User: The target is the LPS assembly lipoprotein LptE from Aliidiomarina, possibly one domain of it: MPENLTEVSVQASKRSEVATGLRRALAQRQIAVVPYSDGTPVIEVGQEKLDRRILSLTPSGQVAEYEFIYTLPIRFVHASGQAQEQTIELSRDYQDDPNFALAKTREFELVIREMRSDAVQRALILMNQYLRD

The starting antibody Fv, with heavy (HC) and light (LC) chains each numbered sequentially: VH: DVQLQESGPSLVKPSQTLSLTCSVTGDSNTRADYSWIRKFPGNRLEYMGYVDILDKSDYNPSLKSRISITRDTSKNQYYLDLNSVTTEDTATYYCANTDLGYWGQGTLVTVSA VL: DIVLTQSPATLSVTPGNSVSLSCRASQSIESNLHWYQQKSHESPRLLIKFARTLLSGIPSRFSGSGSGTDFTLSINSVETEDFGMYFCQQSASYIYTFGGGTKLEIK

The two are predicted to dock like this:
């Protein structure tokens, strides 16, 4: 049971969807997201990146599979001031249907939403590791 | 290592469209959020807008009717189009990532007849 | 829009002395204030993010403080390479805005 972490400051771009998810997840765990003051632990959420690479081709040379690689730099500053920099890296395979442009667009957005959710869960694990005493 | 380089015309006539390219190296085929910023004569900086990893764009309201920011991930390039320019659009134009930690070297664009 | 007011507009200093640069926001931006340096013919360089976090590779003579509306960039023992323009930038609102800048020049 995490008994000694009751508040944290989250520092991120205002536009960061993954940081918004992190704030929501913290609130659900009854950890207050507060403005920074001396002694406040900090989670700094960096800029997300998404790579897409081809895993396989059809016999006709069209793409059959992609790999999505999601990368999120994140920095934890303990109440003592000690900082730890980490990179969350997640990978998902995706089967491509070249005849389904609308389905492909929806699947892309769903993949990113799920990877952001996974990144939030990974960030919480790292928070417990680096910000608790 | 991420490196950004702006390219495009240095002189544009009034009423034309200013089109610039930001080429990103050191990030292999990576989607990320990228911004365009300009610096006017007299050292005033103006944030113009960005494109996110889902190809959604958002723009400074003062420019919204005439600006477009887009991406071609296969080329790892980001684009600025600014329509109907006037001499007041003369500035040095920069691309940057969304946290503004990496900036291109900038390109001076002069708008004159 | 959030207006950032930097003062002074120009600051003359002899190398070796310390200086402080001010940035004031028209409303509270908490710690969402960032500092940049721009030397002649160069692009802006991010020095400090979130009011006080020094970026990797930035000399420790630079530091930042403040929250809410009043922010300070401090340079302890100014070196000749530090001369140039300094800008603050806020990320608390949808459209980022920049201060008008402080020119740091040799006395």
């Amino acid at each position: 049971m995490p008994e000694n972490l009751t508040e944290v400051s989250v520092q991120a771009s205002k536009r960061s969807e993954v940081a918004t998810g992190l704030r929501r997840a913290l609130a659900q765990r009854q950890i207050a997201v507060v403005p920074y003051s001396d002694g406040t632990p900090v989670i700094e959420v960096g800029q997300e990146k998404l790579d897409r690479r081809i895993l396989s081709l059809t016999p006709s040379g069209q793409v059959a599979e992609y790999e999505f690689i999601y990368t999120l730099p994140i920095r934890f500053v303990h109440a003592s001031g000690q900082a730890q920099e980490q990179t969350i890296e997640l990978s998902r395979d995706y089967q491509d249907d070249p005849n389904f442009a609308l389905a492909k667009t929806r699947e892309f957005e769903l993949v990113i939403r799920e990877m952001r959710s996974d990144a939030v869960q990974r960030a919480l694990i790292l928070m417990n590791q680096y910000l608790r005493d | 290592d991420v490196q950004l380089q702006e390219s495009g015309p240095s002189l544009v006539k009034p009423s034309q469209t200013l089109s610039l390219t930001c080429s990103v190296t050191g990030d292999s085929n990576t989607r990320a959020d990228y911004s365009w910023i300009r610096k006017f004569p007299g050292n005033r900086l103006e944030y113009m807008g960005y494109v996110d990893i889902l190809d959604k764009s958002d723009y400074n309201p003062s420019l919204k009717s005439r600006i477009s920011i887009t991406r071609d991930t296969s080329k790892n390039q980001y684009y600025l189009d600014l329509n109907s320019v006037t001499t007041e659009d003369t500035a040095t134009y920069y691309c940057a990532n969304t946290d503004l930690g990496y900036w291109g070297q900038g390109t001076l664009v002069t708008v004159s007849a | 829009d959030i207006v950032l007011t930097q003062s002074p507009a120009t600051l003359s200093v002899t190398p070796g002395n310390s200086v402080s640069l001010s940035c004031r926001a028209s409303q509270s931006i908490e710690s969402n204030l960032h500092w940049y340096q721009q030397k002649s013919h160069e692009s802006p360089r991010l020095l400090i993010k979130f009011a006080r976090t020094l970026l990797s590779g930035i000399p420790s003579r630079f530091s930042g403080s403040g929250s809410g509306t009043d922010f300070t960039l401090s340079i302890n023992s100014v070196e000749t390479e530090d001369f140039g323009m300094y800008f603050c930038q806020q990320s608390a609102s949808y459209i980022y805005t920049f201060g008008g800048g402080t020119k740091l020049e040799i006395k």

Advisor: Every structure here is modeled, so each effect on binding is a prediction rather than a measurement.

User: What do HC A32T, LC F50Q and LC Y96E do to binding?

Advisor: They strengthen predicted binding, and this variant becomes the parent. HC Thr32 rests against target Gln47 and Lys49, which alanine only grazes. LC Gln50 keeps target Gln11 and Glu44 but loses Ala12. LC Glu96 trades a hydrogen bond to target Ser13 for a salt bridge with Arg15, which HC Asp33 now also bridges. Charge pairing plausibly helps, though no substitution is isolated.

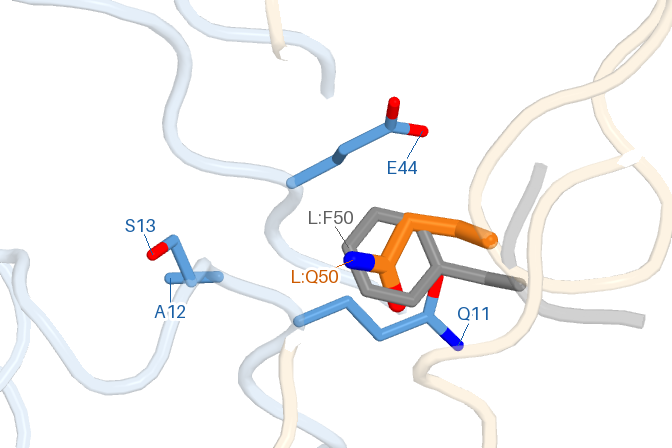
LC F50Q near target Gln11, Ala12 and Glu44, with the old side chain gray, the new orange and the target blue. Here and below, any dashes link polar atoms that lie close in one sampled model; the discussion ignores those that don't recur across predictions.

User: Do HC T30I and HC D33R tend to improve or spoil binding?

Advisor: They are predicted to spoil it badly, so the parent stays. In the parent, HC Thr30 lies against target Lys49 and Asp51, and HC Asp33 pairs with target Arg15. The variant has no reliable placement, possibly because the new arginine repels Arg15.

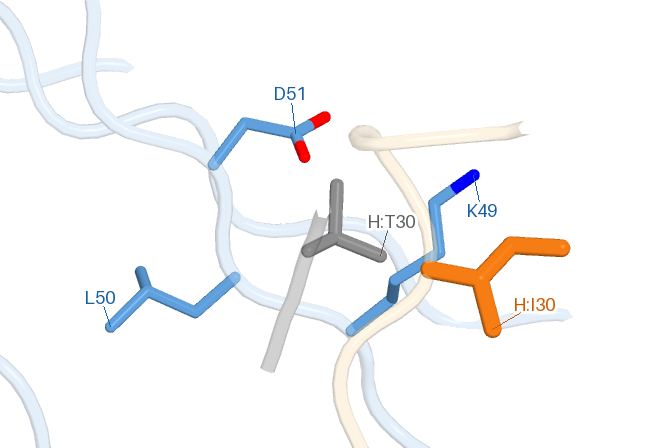
HC T30I, overlaid on the parent's pose, near target Lys49, Leu50 and Asp51.

User: Should the HC S35F, LC E96K variant bind worse than the parent?

Advisor: Yes, far worse in the prediction, and it is dropped. Its pose is uncertain, but lysine would put a positive charge where LC Glu96 pairs with target Arg15. Phenylalanine might also crowd that arginine, which HC Ser35 just brushes.

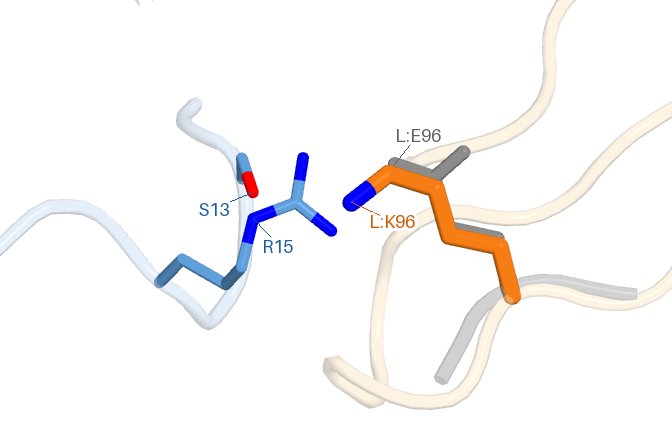
LC E96K, overlaid on the parent's pose, near target Ser13 and Arg15.

User: What do HC N29T, HC L54A and LC Y94F do to binding?

Advisor: They greatly weaken modeled binding, so the parent stands. The antibody sits differently: HC Thr29 loses a glancing contact with target Asp51, and HC Ala54 meets target Gln47 instead of Phe108, Glu109 and Ile112. LC Phe94 keeps target Lys14 and Arg15, adding a backbone hydrogen bond to Lys14. Losing leucine's hydrophobic packing may be the main cost.

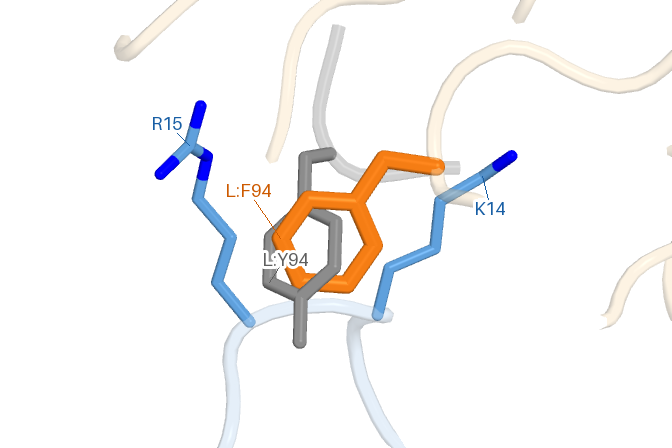
LC Y94F beside target Lys14 and Arg15.

User: Do LC S31D and LC R52S improve or spoil binding?

Advisor: They are expected to spoil it severely, and neither is kept. No dependable pose emerges. In the parent, LC Ser31 touches target Gln11 and LC Arg52 lies against target Tyr36, whose ring a short serine may fail to reach.

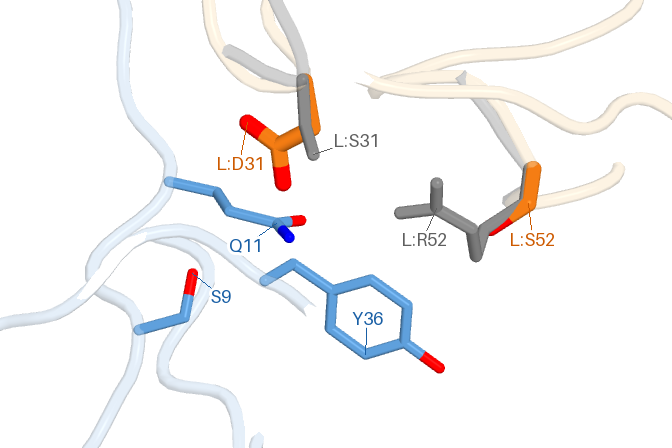
LC S31D and R52S, overlaid on the parent's pose, near target Gln11 and Tyr36.

User: Should LC E30K, Q50F and R52S leave binding worse than the parent's?

Advisor: Yes, predicted binding is far worse, so the parent remains. Its LC Glu30 grazes target Pro35, LC Gln50 meets target Gln11 and Glu44, and LC Arg52 meets target Tyr36. The variant cannot be placed with confidence. Sharing R52S with the previous step makes that substitution a suspect, without isolating it.

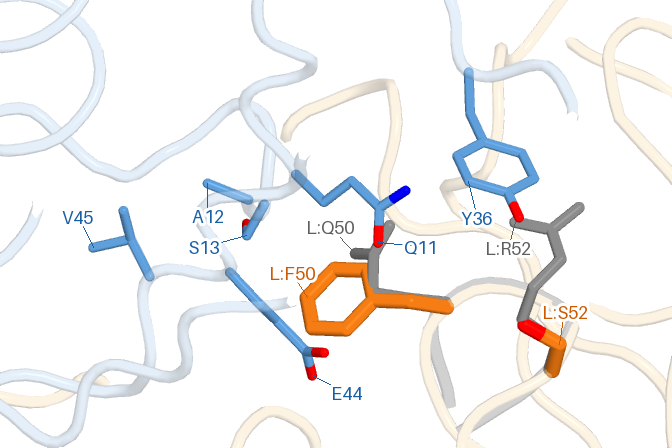
LC Q50F and R52S, overlaid on the parent's pose, near target Gln11, Tyr36 and Glu44.

User: What do HC T32W, Y50H and N97Q do to binding?

Advisor: They sharply weaken computed binding and are discarded. The parent's HC Thr32 fits against target Gln47 and Lys49, HC Tyr50 against target Arg15, and HC Asn97 skims target Gln47. Tryptophan may be too bulky for threonine's place, but the new pose is too uncertain to tell.

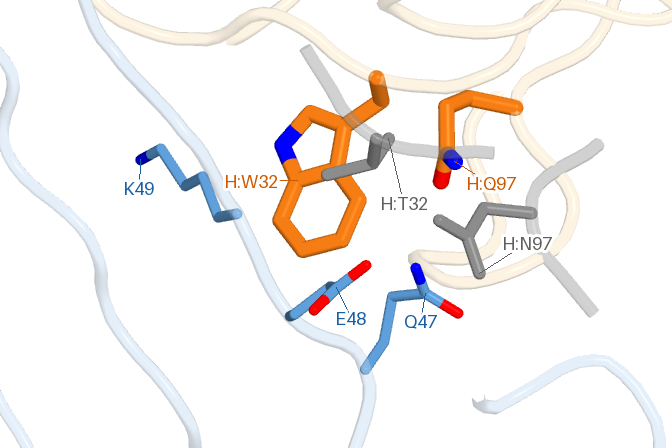
HC T32W and N97Q near target Gln47, Glu48 and Lys49.

User: Do HC I53Y, LC R52W and LC Y94L tend to help or harm binding?

Advisor: They are predicted to harm it greatly, leaving the parent in place. There, HC Ile53 contacts target Glu48, LC Arg52 target Tyr36, and LC Tyr94 target Lys14 and Arg15. The new rings might crowd the interface, but without a trustworthy pose the cause stays open.

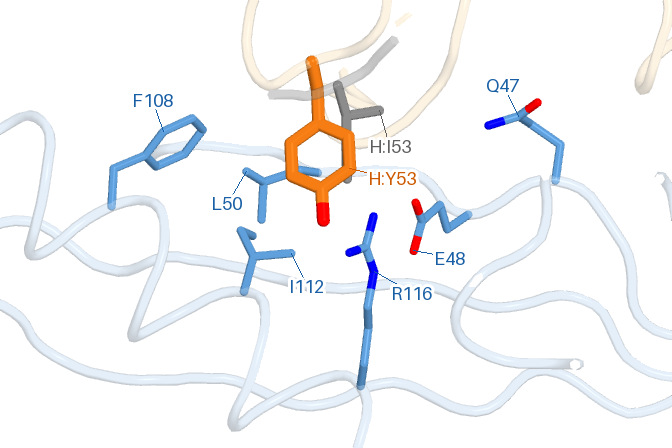
HC I53Y, overlaid on the parent's pose, near target Glu48, Leu50 and Ile112.

User: Should the LC Q50F, LC S91D variant bind worse than the parent?

Advisor: No, it is predicted to bind better and becomes the parent. The restored LC Phe50 regains target Ala12 alongside Gln11 and Glu44. LC Asp91, like serine, touches target Ser13 and bonds backbone to backbone with Lys14. Elsewhere, HC Asp99 gains a salt bridge with target Arg15, and LC Asn32 a hydrogen bond to the target's Ala12 backbone. Broader packing and extra negative charge near this basic loop may both contribute.

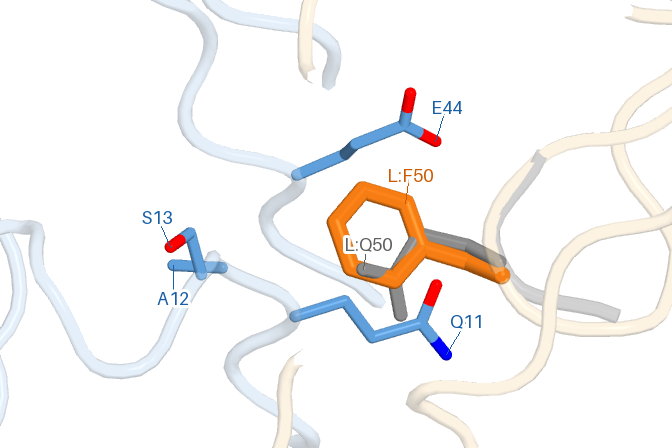
LC Q50F beside target Gln11, Ala12 and Glu44.

User: What do HC N97L and LC D91N do to binding?

Advisor: Nothing notable; predicted binding holds steady and the parent stays. HC Leu97 loses a faint contact with target Gln47, while HC Thr32 gains hydrogen bonds to Gln47 and the target's Glu48 backbone. LC Asn91 keeps aspartate's contacts, suggesting that the charge there is dispensable.

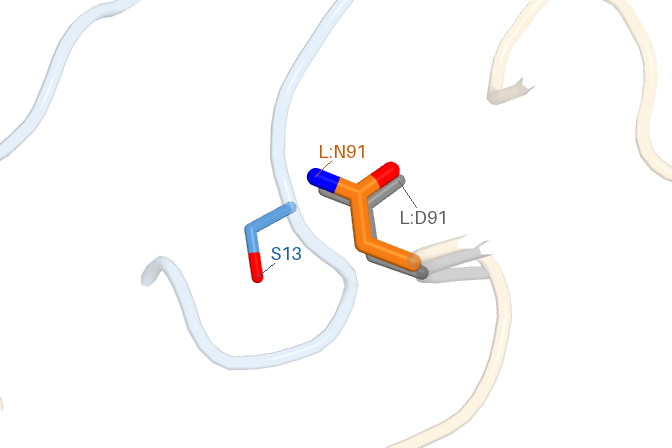
LC D91N beside target Ser13.

User: Do HC T30I, I53S and L54Y improve or spoil binding?

Advisor: Seemingly neither in the model, so they are not adopted. HC Ile30 leaves target Lys49 and Asp51 and takes over HC Arg31's backbone bond to target Leu50. HC Ser53 loses target Glu48. HC Tyr54 gives up target Phe108 and Ile112, keeps Glu109 and hydrogen-bonds to Glu17. New bonds from HC Asn29 to the target backbone may help offset the losses.

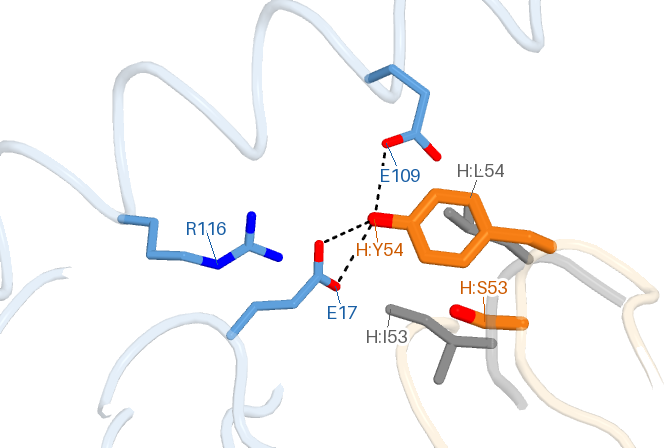
HC L54Y and I53S, with the parent overlaid on the new pose, near target Glu17, Glu109 and Arg116.

User: Should the HC Y50F, LC T53G variant bind worse than the parent?

Advisor: No, about the same by prediction, and the parent is retained. HC Phe50 lies against target Arg15 as tyrosine does, so the hydroxyl appears unnecessary. LC Gly53 loses threonine's hydrogen bonds to target Glu44 and Arg75; the contacts do not explain why this costs so little.

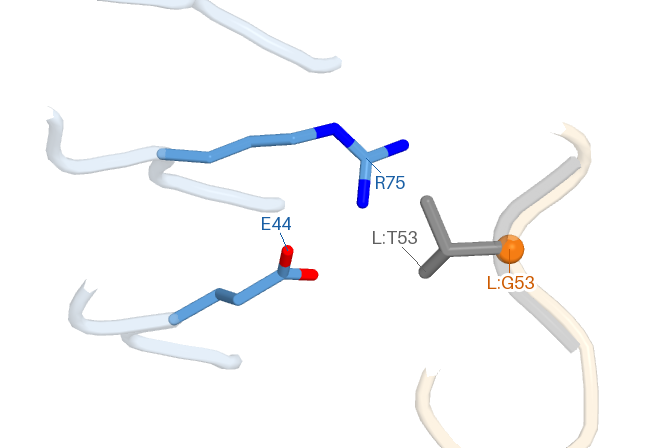
LC T53G near target Glu44 and Arg75.

User: What do HC R31K and LC T53S do to binding?

Advisor: Computed binding stays level, and the parent is unchanged. HC Lys31 preserves the packing and backbone bond with target Leu50, while LC Ser53 still offers a hydroxyl to target Glu44 and Arg75. The similar chemistry probably explains the tie.

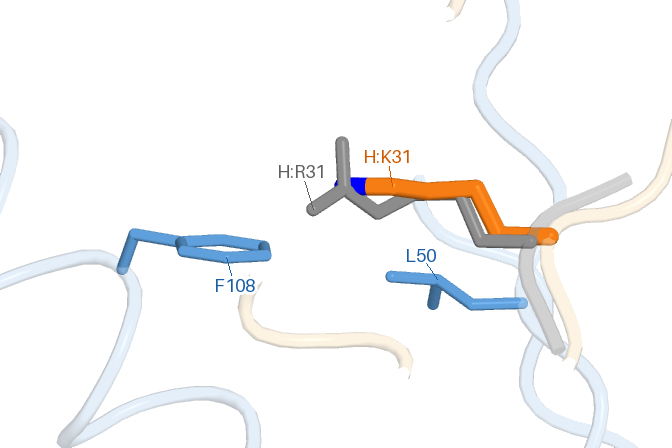
HC R31K near target Leu50 and Phe108.

User: Do HC T30V, LC N32T and LC Y94P tend to improve or spoil binding?

Advisor: They tend to spoil predicted binding and are set aside. HC Val30 keeps threonine's packing but lacks the hydroxyl for bonding to target Asp51. LC Thr32 loses the bond to the target's Ala12 backbone, and LC Pro94 retains target Lys14 but not Arg15. Any of these losses could matter.

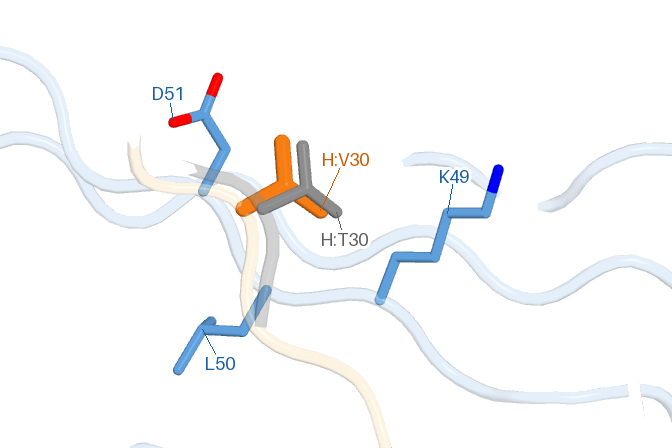
HC T30V near target Lys49, Leu50 and Asp51.

User: Should the HC D99E, LC Y94W, LC E96Y variant bind worse than the parent?

Advisor: No, it is expected to bind about equally, so the parent stays. HC Glu99 still touches target Gln47, but the salt bridges to target Arg15 from HC positions 33 and 99 and LC position 96 disappear. LC Trp94 keeps tyrosine's packing and adds a backbone bond to Arg15. LC Tyr96 bonds to target Ser13 and, with HC Tyr47, leans against the arginine. Aromatic packing may be standing in for charge pairing.

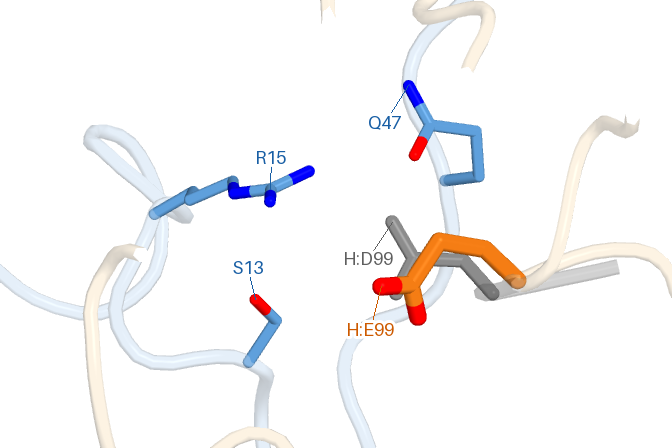
HC D99E near target Ser13, Arg15 and Gln47.

User: Which design is best overall?

Advisor: The design carrying HC A32T, LC S91D and LC Y96E, predicted to bind far better than the start through a confidently modeled interface: VH: DVQLQESGPSLVKPSQTLSLTCSVTGDSNTRTDYSWIRKFPGNRLEYMGYVDILDKSDYNPSLKSRISITRDTSKNQYYLDLNSVTTEDTATYYCANTDLGYWGQGTLVTVSA VL: DIVLTQSPATLSVTPGNSVSLSCRASQSIESNLHWYQQKSHESPRLLIKFARTLLSGIPSRFSGSGSGTDFTLSINSVETEDFGMYFCQQDASYIETFGGGTKLEIK

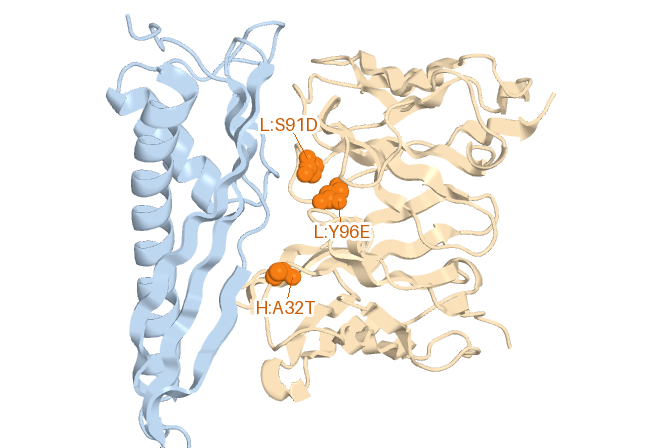
The final complex, with the target pale blue, the binder pale orange and side chains differing from the start as orange spheres.

User: What does this target want from a binder?

Advisor: The predictions favor surrounding target Arg15 with acids (HC Asp33, HC Asp99, LC Glu96) and rings (HC Tyr50, LC Tyr94), though a more aromatic arrangement does about as well. Along target Gln47 to Asp51, they favor compact threonines at HC 30 and 32 and a backbone bond to target Leu50. LC Phe50, Asn32 and Asp91 hold target Gln11 to Lys14 through packing and hydrogen bonds to its backbone. The long LC Arg52 reaches target Tyr36, and HC 54 seems to need a sizable side chain, such as leucine against target Phe108 and Ile112.

The predictions disfavor positive charge facing target Arg15, great bulk at HC 32, alanine at HC 54, nonaromatic residues at LC 94 and replacing LC Arg52, although each warning is inferred from substitutions made in combination.